User: How does this starting nanobody sit on its target, a DUF465 domain-containing protein?

Target: MPESANGPDSGFRPLDKHAMDMSTADPVRDELLRTSQQFRDLVNQHAEHEKRLSELQHLSFPSDEEQNEETVLKRQKLAIKDEIYAMMHHAQAGH

Starting design: DVQLVESGGGLVQPGGSLRLSCAASESIRSINLMAWYRQGPGEQRELVAVINRTGIPTYADSVKGRFTISRDNAKNMVYLLMSNLRPEDTAVYYCNRLRRKPWGQGTQVTVSS

In silico complex, binder last:
């Protein structure tokens, strides 16, 4: 039987949760930023993709190439975010 | 202007593996998104895999779990390791920058059934 554990804090919205996960101060994230070049590279790459996506999303009449780039960058940004969270989760579980 | 040359195609049985190579004529270090595409007989060209400047890949759903894209910036190479190949993977495979035309010659992959 699944364990029933309900917290009063479970009412947050997905969009707010998504944004907080990437930019919220977190001791594990801060430690990984100090100690892992791999982690820093991922965070920088995520920021680069966000910047380029913002530029593309402000275009009034994007070309087919720009639309394709936007789609690819959205998938890439998600993949990078997943790897960042995997590293953070591993660091929490291991030490 | 970067020249990209695909190689490594061939005839393979279903379930087999191939590694495709893409050789660049100049540094790819500054090129953010490199990609493999394919075009089967009578089909439109489709995106297969993309890899960014630091090595994070994304894949078309049809190849996820079977194909691995990688890049070696020091050697100016991009690779596509294809495993568990199926007849429907038969196509000409092309390497390109995501935002770039024209296309190279491609490399033929034929999975015999």
């Amino acid at each position: 039987m699944p364990e029933s554990a309900n917290g009063p804090d479970s009412g947050f919205r997905p969009l707010d949760k998504h944004a907080m996960d990437m930019s919220t101060a977190d001791p594990v994230r801060d430690e990984l930023l100090r100690t892992s070049q791999q982690f820093r590279d991922l965070v920088n790459q995520h920021a680069e993709h966000e910047k380029r996506l913002s530029e593309l999303q402000h275009l009034s009449f994007p070309s087919d190439e720009e639309q394709n780039e936007e789609t690819v960058l959205k998938r890439q940004k998600l993949a990078i975010k997943d790897e960042i969270y995997a590293m953070m989760h591993h660091a929490q579980a291991g030490h | 202007d970067v020249q990209l040359v695909e190689s490594g195609g061939g005839l393979v049985q279903p379930g087999g593996s191939l590694r495709l190579s893409c050789a660049a004529s100049e540094s790819i270090r500054s090129i953010n998104l490199m990609a493999w595409y394919r075009q089967g007989p009578g089909e439109q060209r489709e995106l297969v895999a993309v890899i960014n400047r630091t090595g994070i890949p994304t894949y078309a759903d049809s190849v996820k779990g079977r194909f691995t894209i990688s890049r070696d910036n020091a050697k100016n190479m991009v690779y596509l390791l294809m495993s568990n190949l199926r007849p429907e993977d038969t196509a000409v495979y092309y390497c390109n920058r995501l935002r770039r035309k024209p296309w190279g010659q491609g490399t033929q992959v034929t999975v015999s059934s």

Expert: All structures and binding outcomes here are computed predictions, not measurements. Numbering runs sequentially along each chain, without an antibody scheme.

The nanobody lies against the target's helices, mainly through CDR2. Binder N52 and T58 and the backbone of I56 hydrogen-bond to target Q76, while binder N32 and T54 bond to target Q45. Binder L47 and V50 cover target V72. Binder R53, D61 and R99 form salt bridges with target E48, R75 and E69, respectively. Each trial makes substitutions in the best binder so far, called the parent.

User: What does I56H do?

Expert: Predicted affinity is lower. In the parent, this CDR2 isoleucine rests against target A79 and I80. The more polar histidine may suit that hydrophobic patch poorly, though the variant cannot be placed reliably.

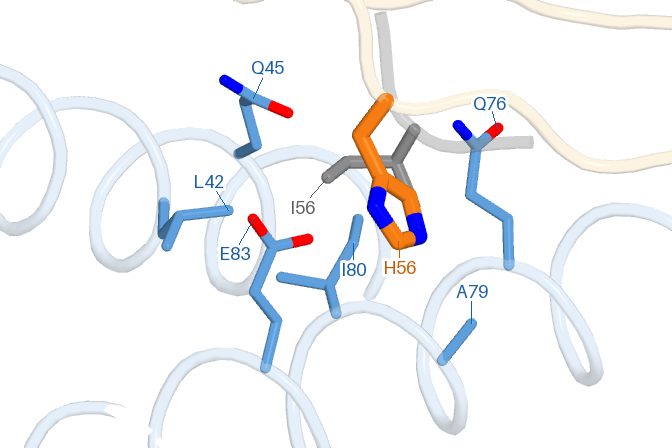
I56H near target Q76, A79 and I80, with the old side chain in gray, the new one in orange and target residues in blue. Only one of the repeated predictions is pictured each time, with dashes for its possible hydrogen bonds; some don't hold up in repeat predictions, and the text doesn't count them.

User: What about R53D, also in CDR2?

Expert: It is computed to be unfavorable. Aspartate puts a negative charge where arginine pairs with target E48, plausibly turning attraction into repulsion. Its own contacts are uncertain.

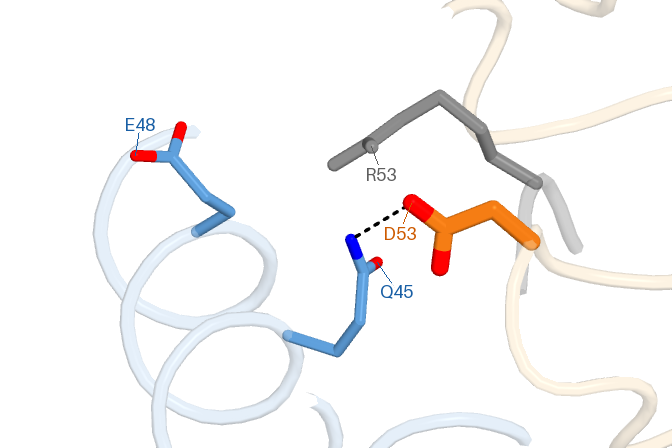
R53D beside target Q45 and E48.

User: And N32H, N52I, T54R and L98P together?

Expert: The combination lowers predicted affinity. It replaces the side chains that hydrogen-bond to target Q45, along with one that bonds to Q76, and puts proline in CDR3, where leucine grazes target E69 and V72. No dependable pose emerges, and no single substitution can be blamed.

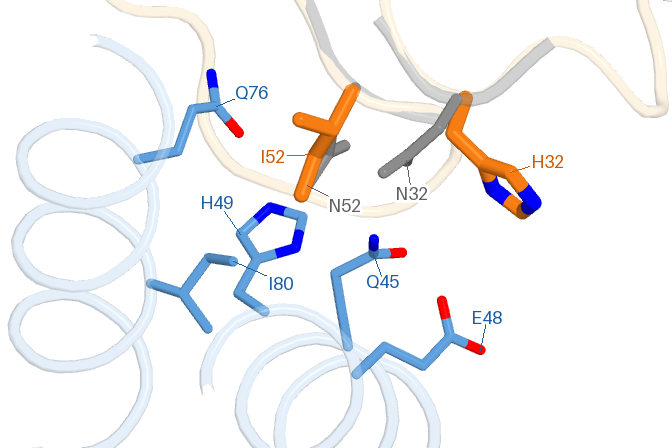
N32H and N52I laid onto the parent's pose, near target Q45, H49 and Q76.

User: How do N52Q and T54S fare?

Expert: The pair is computed to be unfavorable. Both new residues can form hydrogen bonds, but their different sizes may disturb the parent's bonds to target Q76 and Q45. The variant's placement is too uncertain to confirm that.

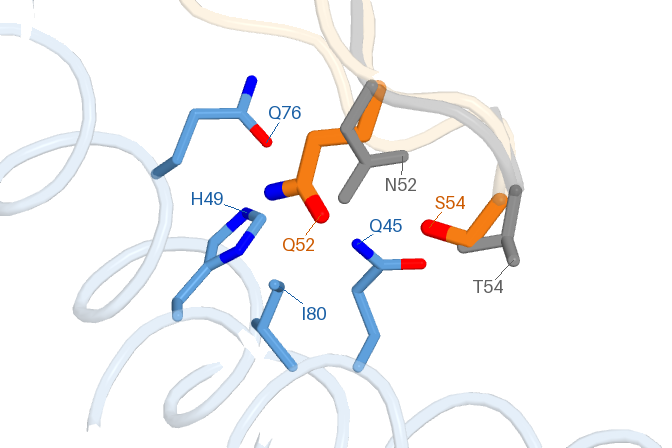
N52Q and T54S overlaid on the parent's pose, with target Q45 and Q76.

User: And N52Q alone?

Expert: Predicted affinity is again lower. Binder N52 fits against target Q45 while bonding to Q76, and an extra methylene may push the amide out of position. That is an inference, since the new contacts are unresolved.

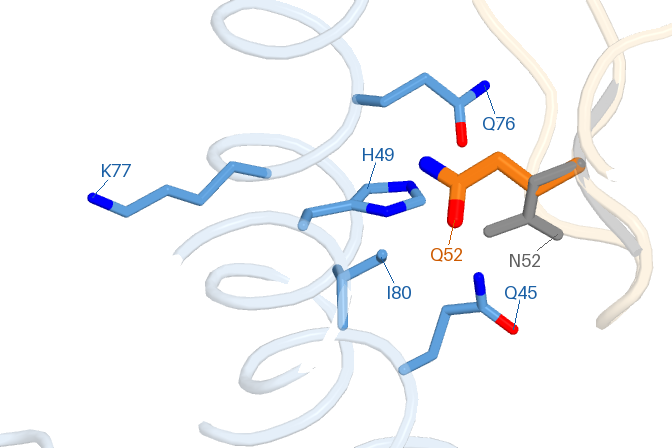
N52Q set on the parent's pose, among target Q45, Q76 and I80.

User: What happens with I56Q?

Expert: It is computed to be unfavorable, and its pose is unreliable. Like histidine, glutamine brings polarity to the position facing target A79 and I80, so both trials suggest a preference for a hydrophobic side chain.

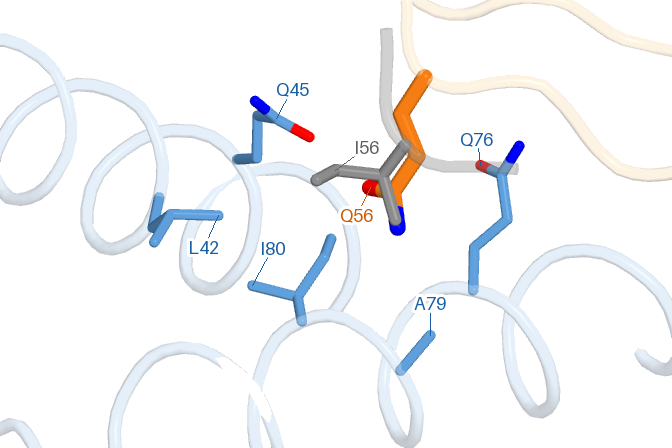
I56Q near target Q76, A79 and I80.

User: What about N52L with T54I?

Expert: Predicted affinity is about the same, so the parent stays. These positions give up their hydrogen bonds, but L52 lies against target Q76 and I80, and I54 meets target Q38, L42 and E83. Binder T58 also gains contact with target V72. The added packing may offset the lost bonds.

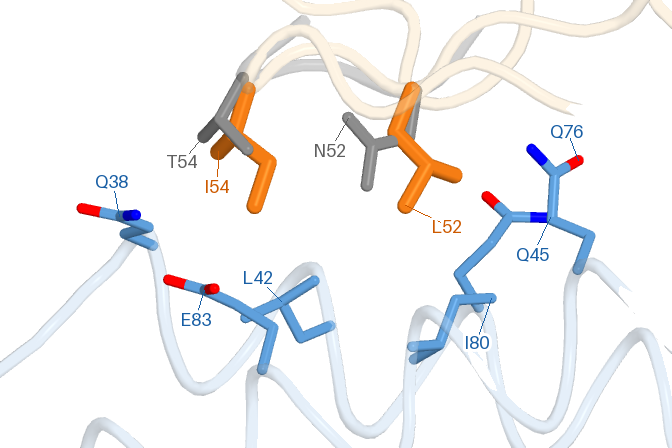
N52L and T54I near target L42, Q76 and I80, with the parent laid onto the new pose.

User: Does P57Q change anything?

Expert: It is computed to be roughly neutral and is not kept. This CDR2 proline only brushes target Q76, so there may be little to lose, although the variant's pose is uncertain.

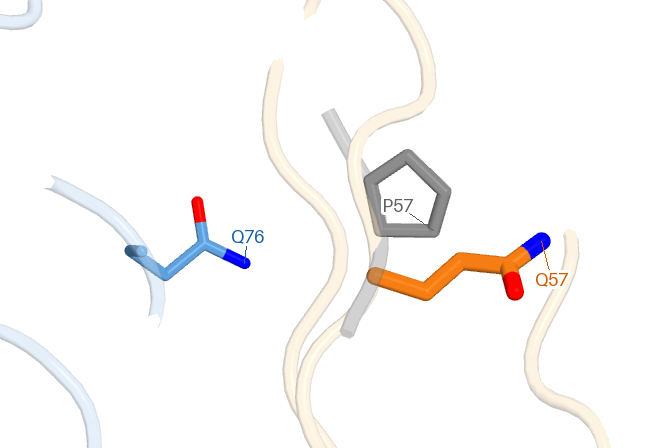
P57Q beside target Q76.

User: And T58W next door?

Expert: Predicted affinity holds about level, so threonine stays. Tryptophan keeps contact with target R75 and reaches V72, but loses the contact and hydrogen bond with Q76. Elsewhere, binder T54 settles against target Q45, and binder D61 loses its salt bridge to R75. These changes may cancel out.

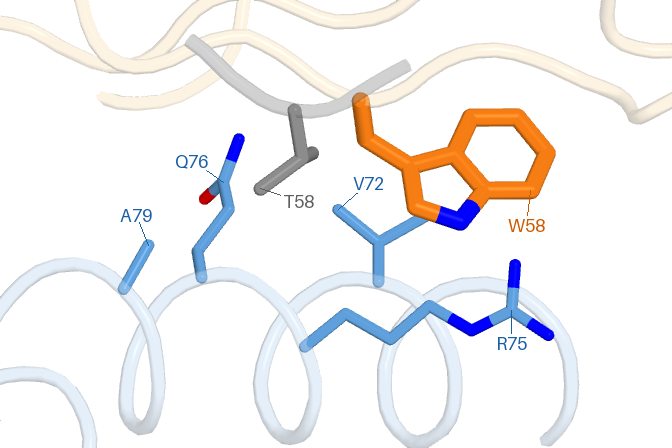
T58W among target V72, R75, Q76 and A79.

User: What does T54N do?

Expert: Predicted affinity is much higher, and this becomes the parent. Threonine hydrogen-bonds to target Q45, whereas asparagine bonds to both D41 and Q45 and also leans on L42. Its longer side chain, ending in an amide that both donates and accepts hydrogen bonds, seems to suit this polar stretch of helix. The gain comes even though binder N52 loses its packing against Q45.

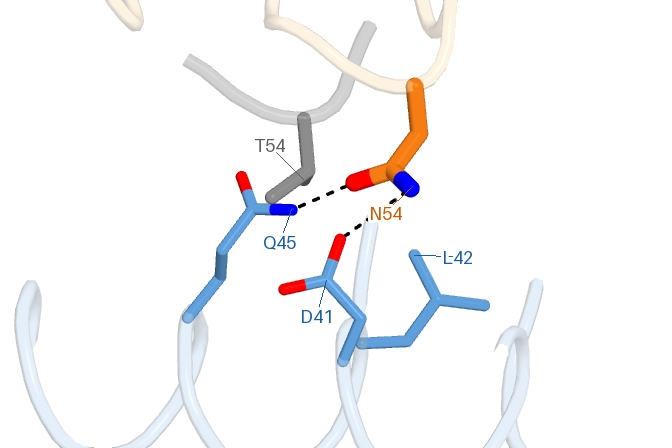
T54N with target D41, L42 and Q45.

User: How about T58A with R100G?

Expert: The pair is computed to be favorable, and both carry forward. Alanine still touches target R75 and Q76, without threonine's hydrogen bond. Position 100 in CDR3 has no stable target contact before or after.

Elsewhere, binder N32 and N52 gain packing against target Q45, as does binder R99 against target R52. Binder L33 and V50 lose it with Q76, and binder R53 with Q45. The interface may be resettling, but neither substitution can be credited alone.

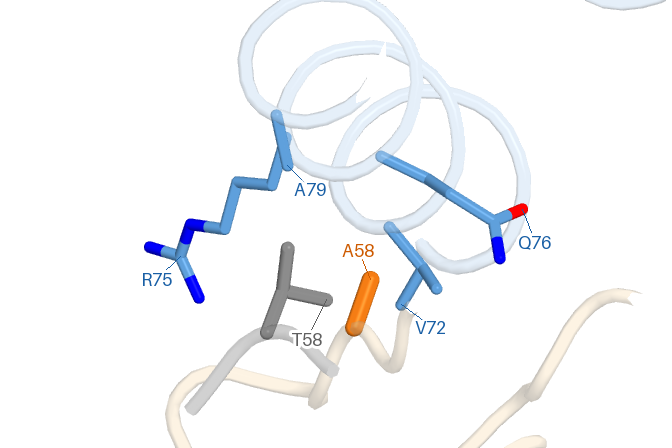
T58A near target V72, R75 and Q76.

User: What about R29S in CDR1?

Expert: Predicted affinity is essentially unchanged, and the parent stays. Neither arginine nor serine makes lasting contact with the target here.

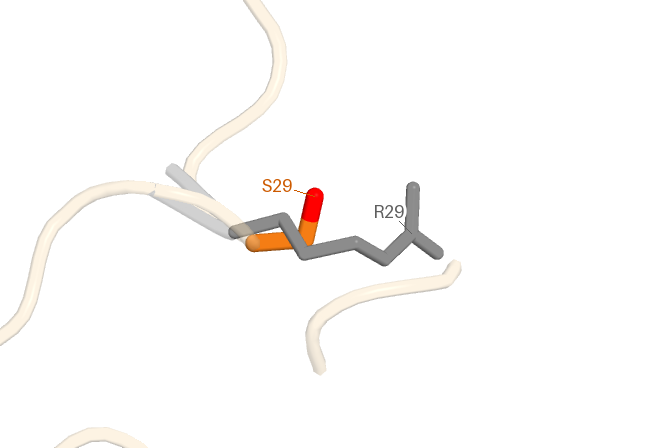
R29S, with no target residue close enough to draw.

User: And I31V, N32Q, L33I and R53K together?

Expert: Predicted affinity is higher, and all four join the parent. In CDR1, N32 simply rests on target Q45, whereas Q32 lies against both D41 and Q45 and hydrogen-bonds to them. Position 31 stays off the interface, and I33 keeps leucine's contact with target H49. Binder R53 pairs with target D41 in this parent, and lysine preserves that salt bridge while adding packing.

Binder V50 regains target Q76, while N54 loses its bond to Q45 and R99 its packing against E69. Glutamine's longer reach is a plausible contributor, but the trial does not isolate it.

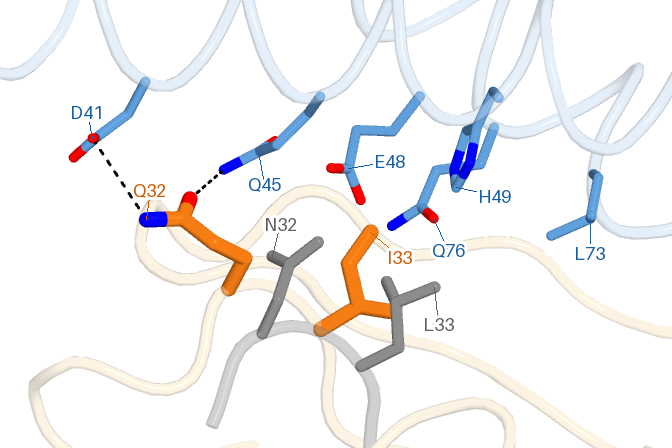
N32Q and L33I near target D41, Q45 and H49.

User: What does R99A do in CDR3?

Expert: It is computed to be strongly unfavorable. Arginine forms a salt bridge with target E69 and lies along target R52 despite their like charges. Alanine loses the bridge and scarcely reaches R52, suggesting that arginine's contacts far outweigh any repulsion.

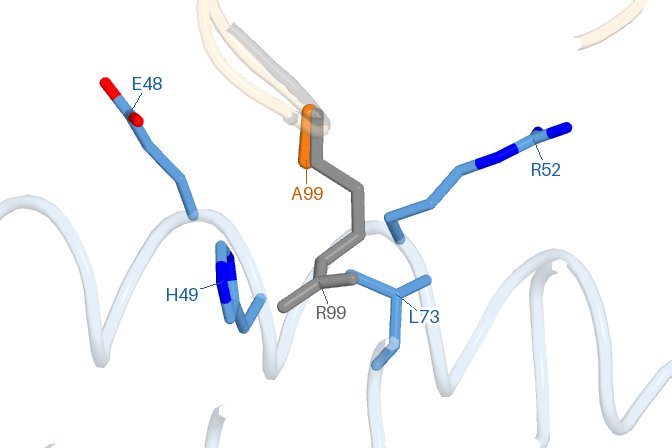
R99A near target H49, R52 and L73, with the parent laid onto the new pose.

User: What about V50P, I51R, Y59R and R99H?

Expert: Predicted affinity is far lower, with no trustworthy pose. In the parent, V50 covers target V72 and Q76, I51 skims Q76, and the Y59 backbone bonds to target R75. Proline could distort the strand, and the shorter, mostly neutral histidine is unlikely to replace arginine's bridge to target E69. These effects cannot be separated.

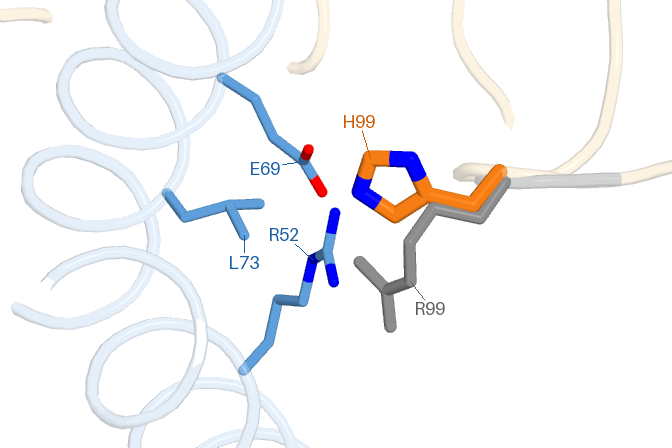
R99H placed on the parent's pose, with target R52, E69 and L73.

User: How do Q32N, P57T, L98M and R99K fare?

Expert: Together they are computed to be highly unfavorable. Binder N32 loses glutamine's bonds to target D41 and Q45, and K99 holds no steady contact despite keeping the positive charge. Position 57 still only grazes target Q76. Binder M98 gains packing against target L73 and N54 bonds to Q45 again, but the losses at 32 and 99 probably outweigh these gains.

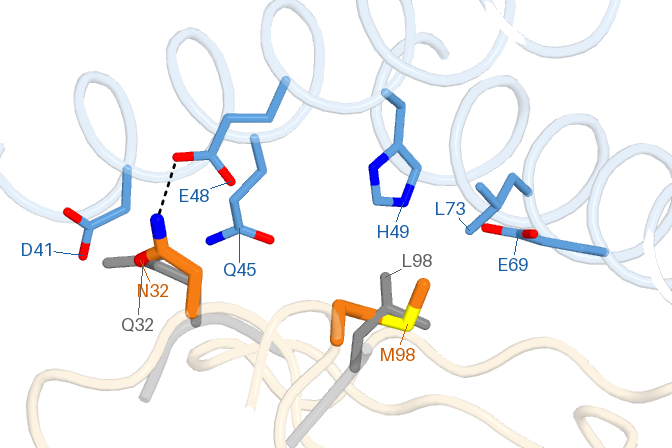
Q32N and L98M with target D41, Q45, E69 and L73.

User: And Q32Y, P57D, Y59I and L98Y?

Expert: This set gives much lower predicted affinity, so the parent stays. It removes the amide that bonds to target D41 and Q45, and alters the residue whose backbone holds target R75. Binder P57 and L98 make only light contacts in the parent. The bulky tyrosines may fit poorly, but without a reliable pose the cause stays open.

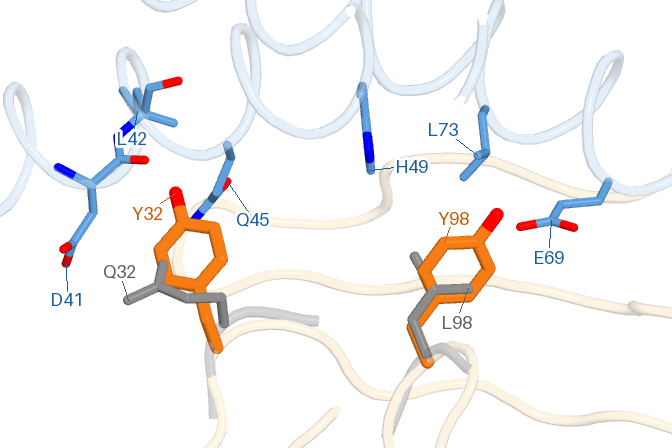
Q32Y and L98Y superposed on the parent's pose, near target D41, Q45, H49 and L73.

User: Which design comes out best overall, and what does this target want from a binder?

Expert: The best carries I31V, N32Q, L33I, R53K, T54N, T58A and R100G. Its predicted affinity is much higher than the starting design's, and its interface is modelled with confidence.

Final design: DVQLVESGGGLVQPGGSLRLSCAASESIRSVQIMAWYRQGPGEQRELVAVINKNGIPAYADSVKGRFTISRDNAKNMVYLLMSNLRPEDTAVYYCNRLRGKPWGQGTQVTVSS

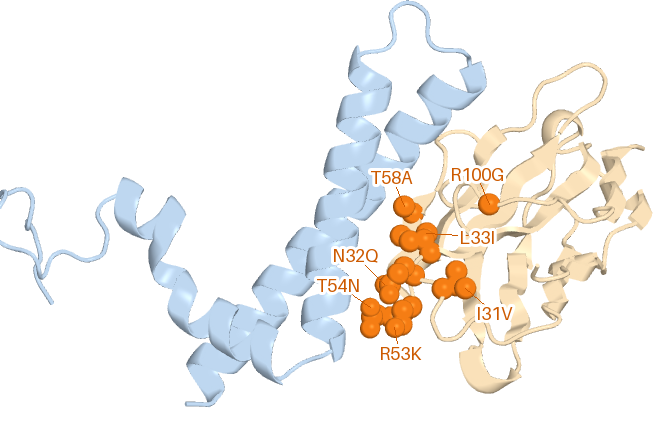
The whole final complex, with the target in pale blue, the binder in pale orange and side chains that differ from the start as orange spheres.

Around target D41 and Q45, the predictions favor amide side chains at binder positions 32 and 54, with a positive charge at 53. T54N is the only substitution to give a gain on its own, although in the final model N54 rests on target L42, while Q32 and N52 supply the hydrogen bonds to Q45.

Along the target stretch from V72 to I80, they favor hydrophobic isoleucine at binder position 56 and accept a small alanine at 58. Binder L47 and V50 cover V72, and the backbones of I56 and Y59 bond to target Q76 and R75. At binder position 99, they favor arginine, which reaches target E69 while lying against R52. Positions 29 and 57 appear to matter little.

The predictions argue against polar replacements at 56, a negative charge at 53, glutamine at 52 and especially alanine at 99. Combinations that replace Q32 or put histidine or lysine at 99 are also computed to be strongly unfavorable, though each substitution's share is unknown.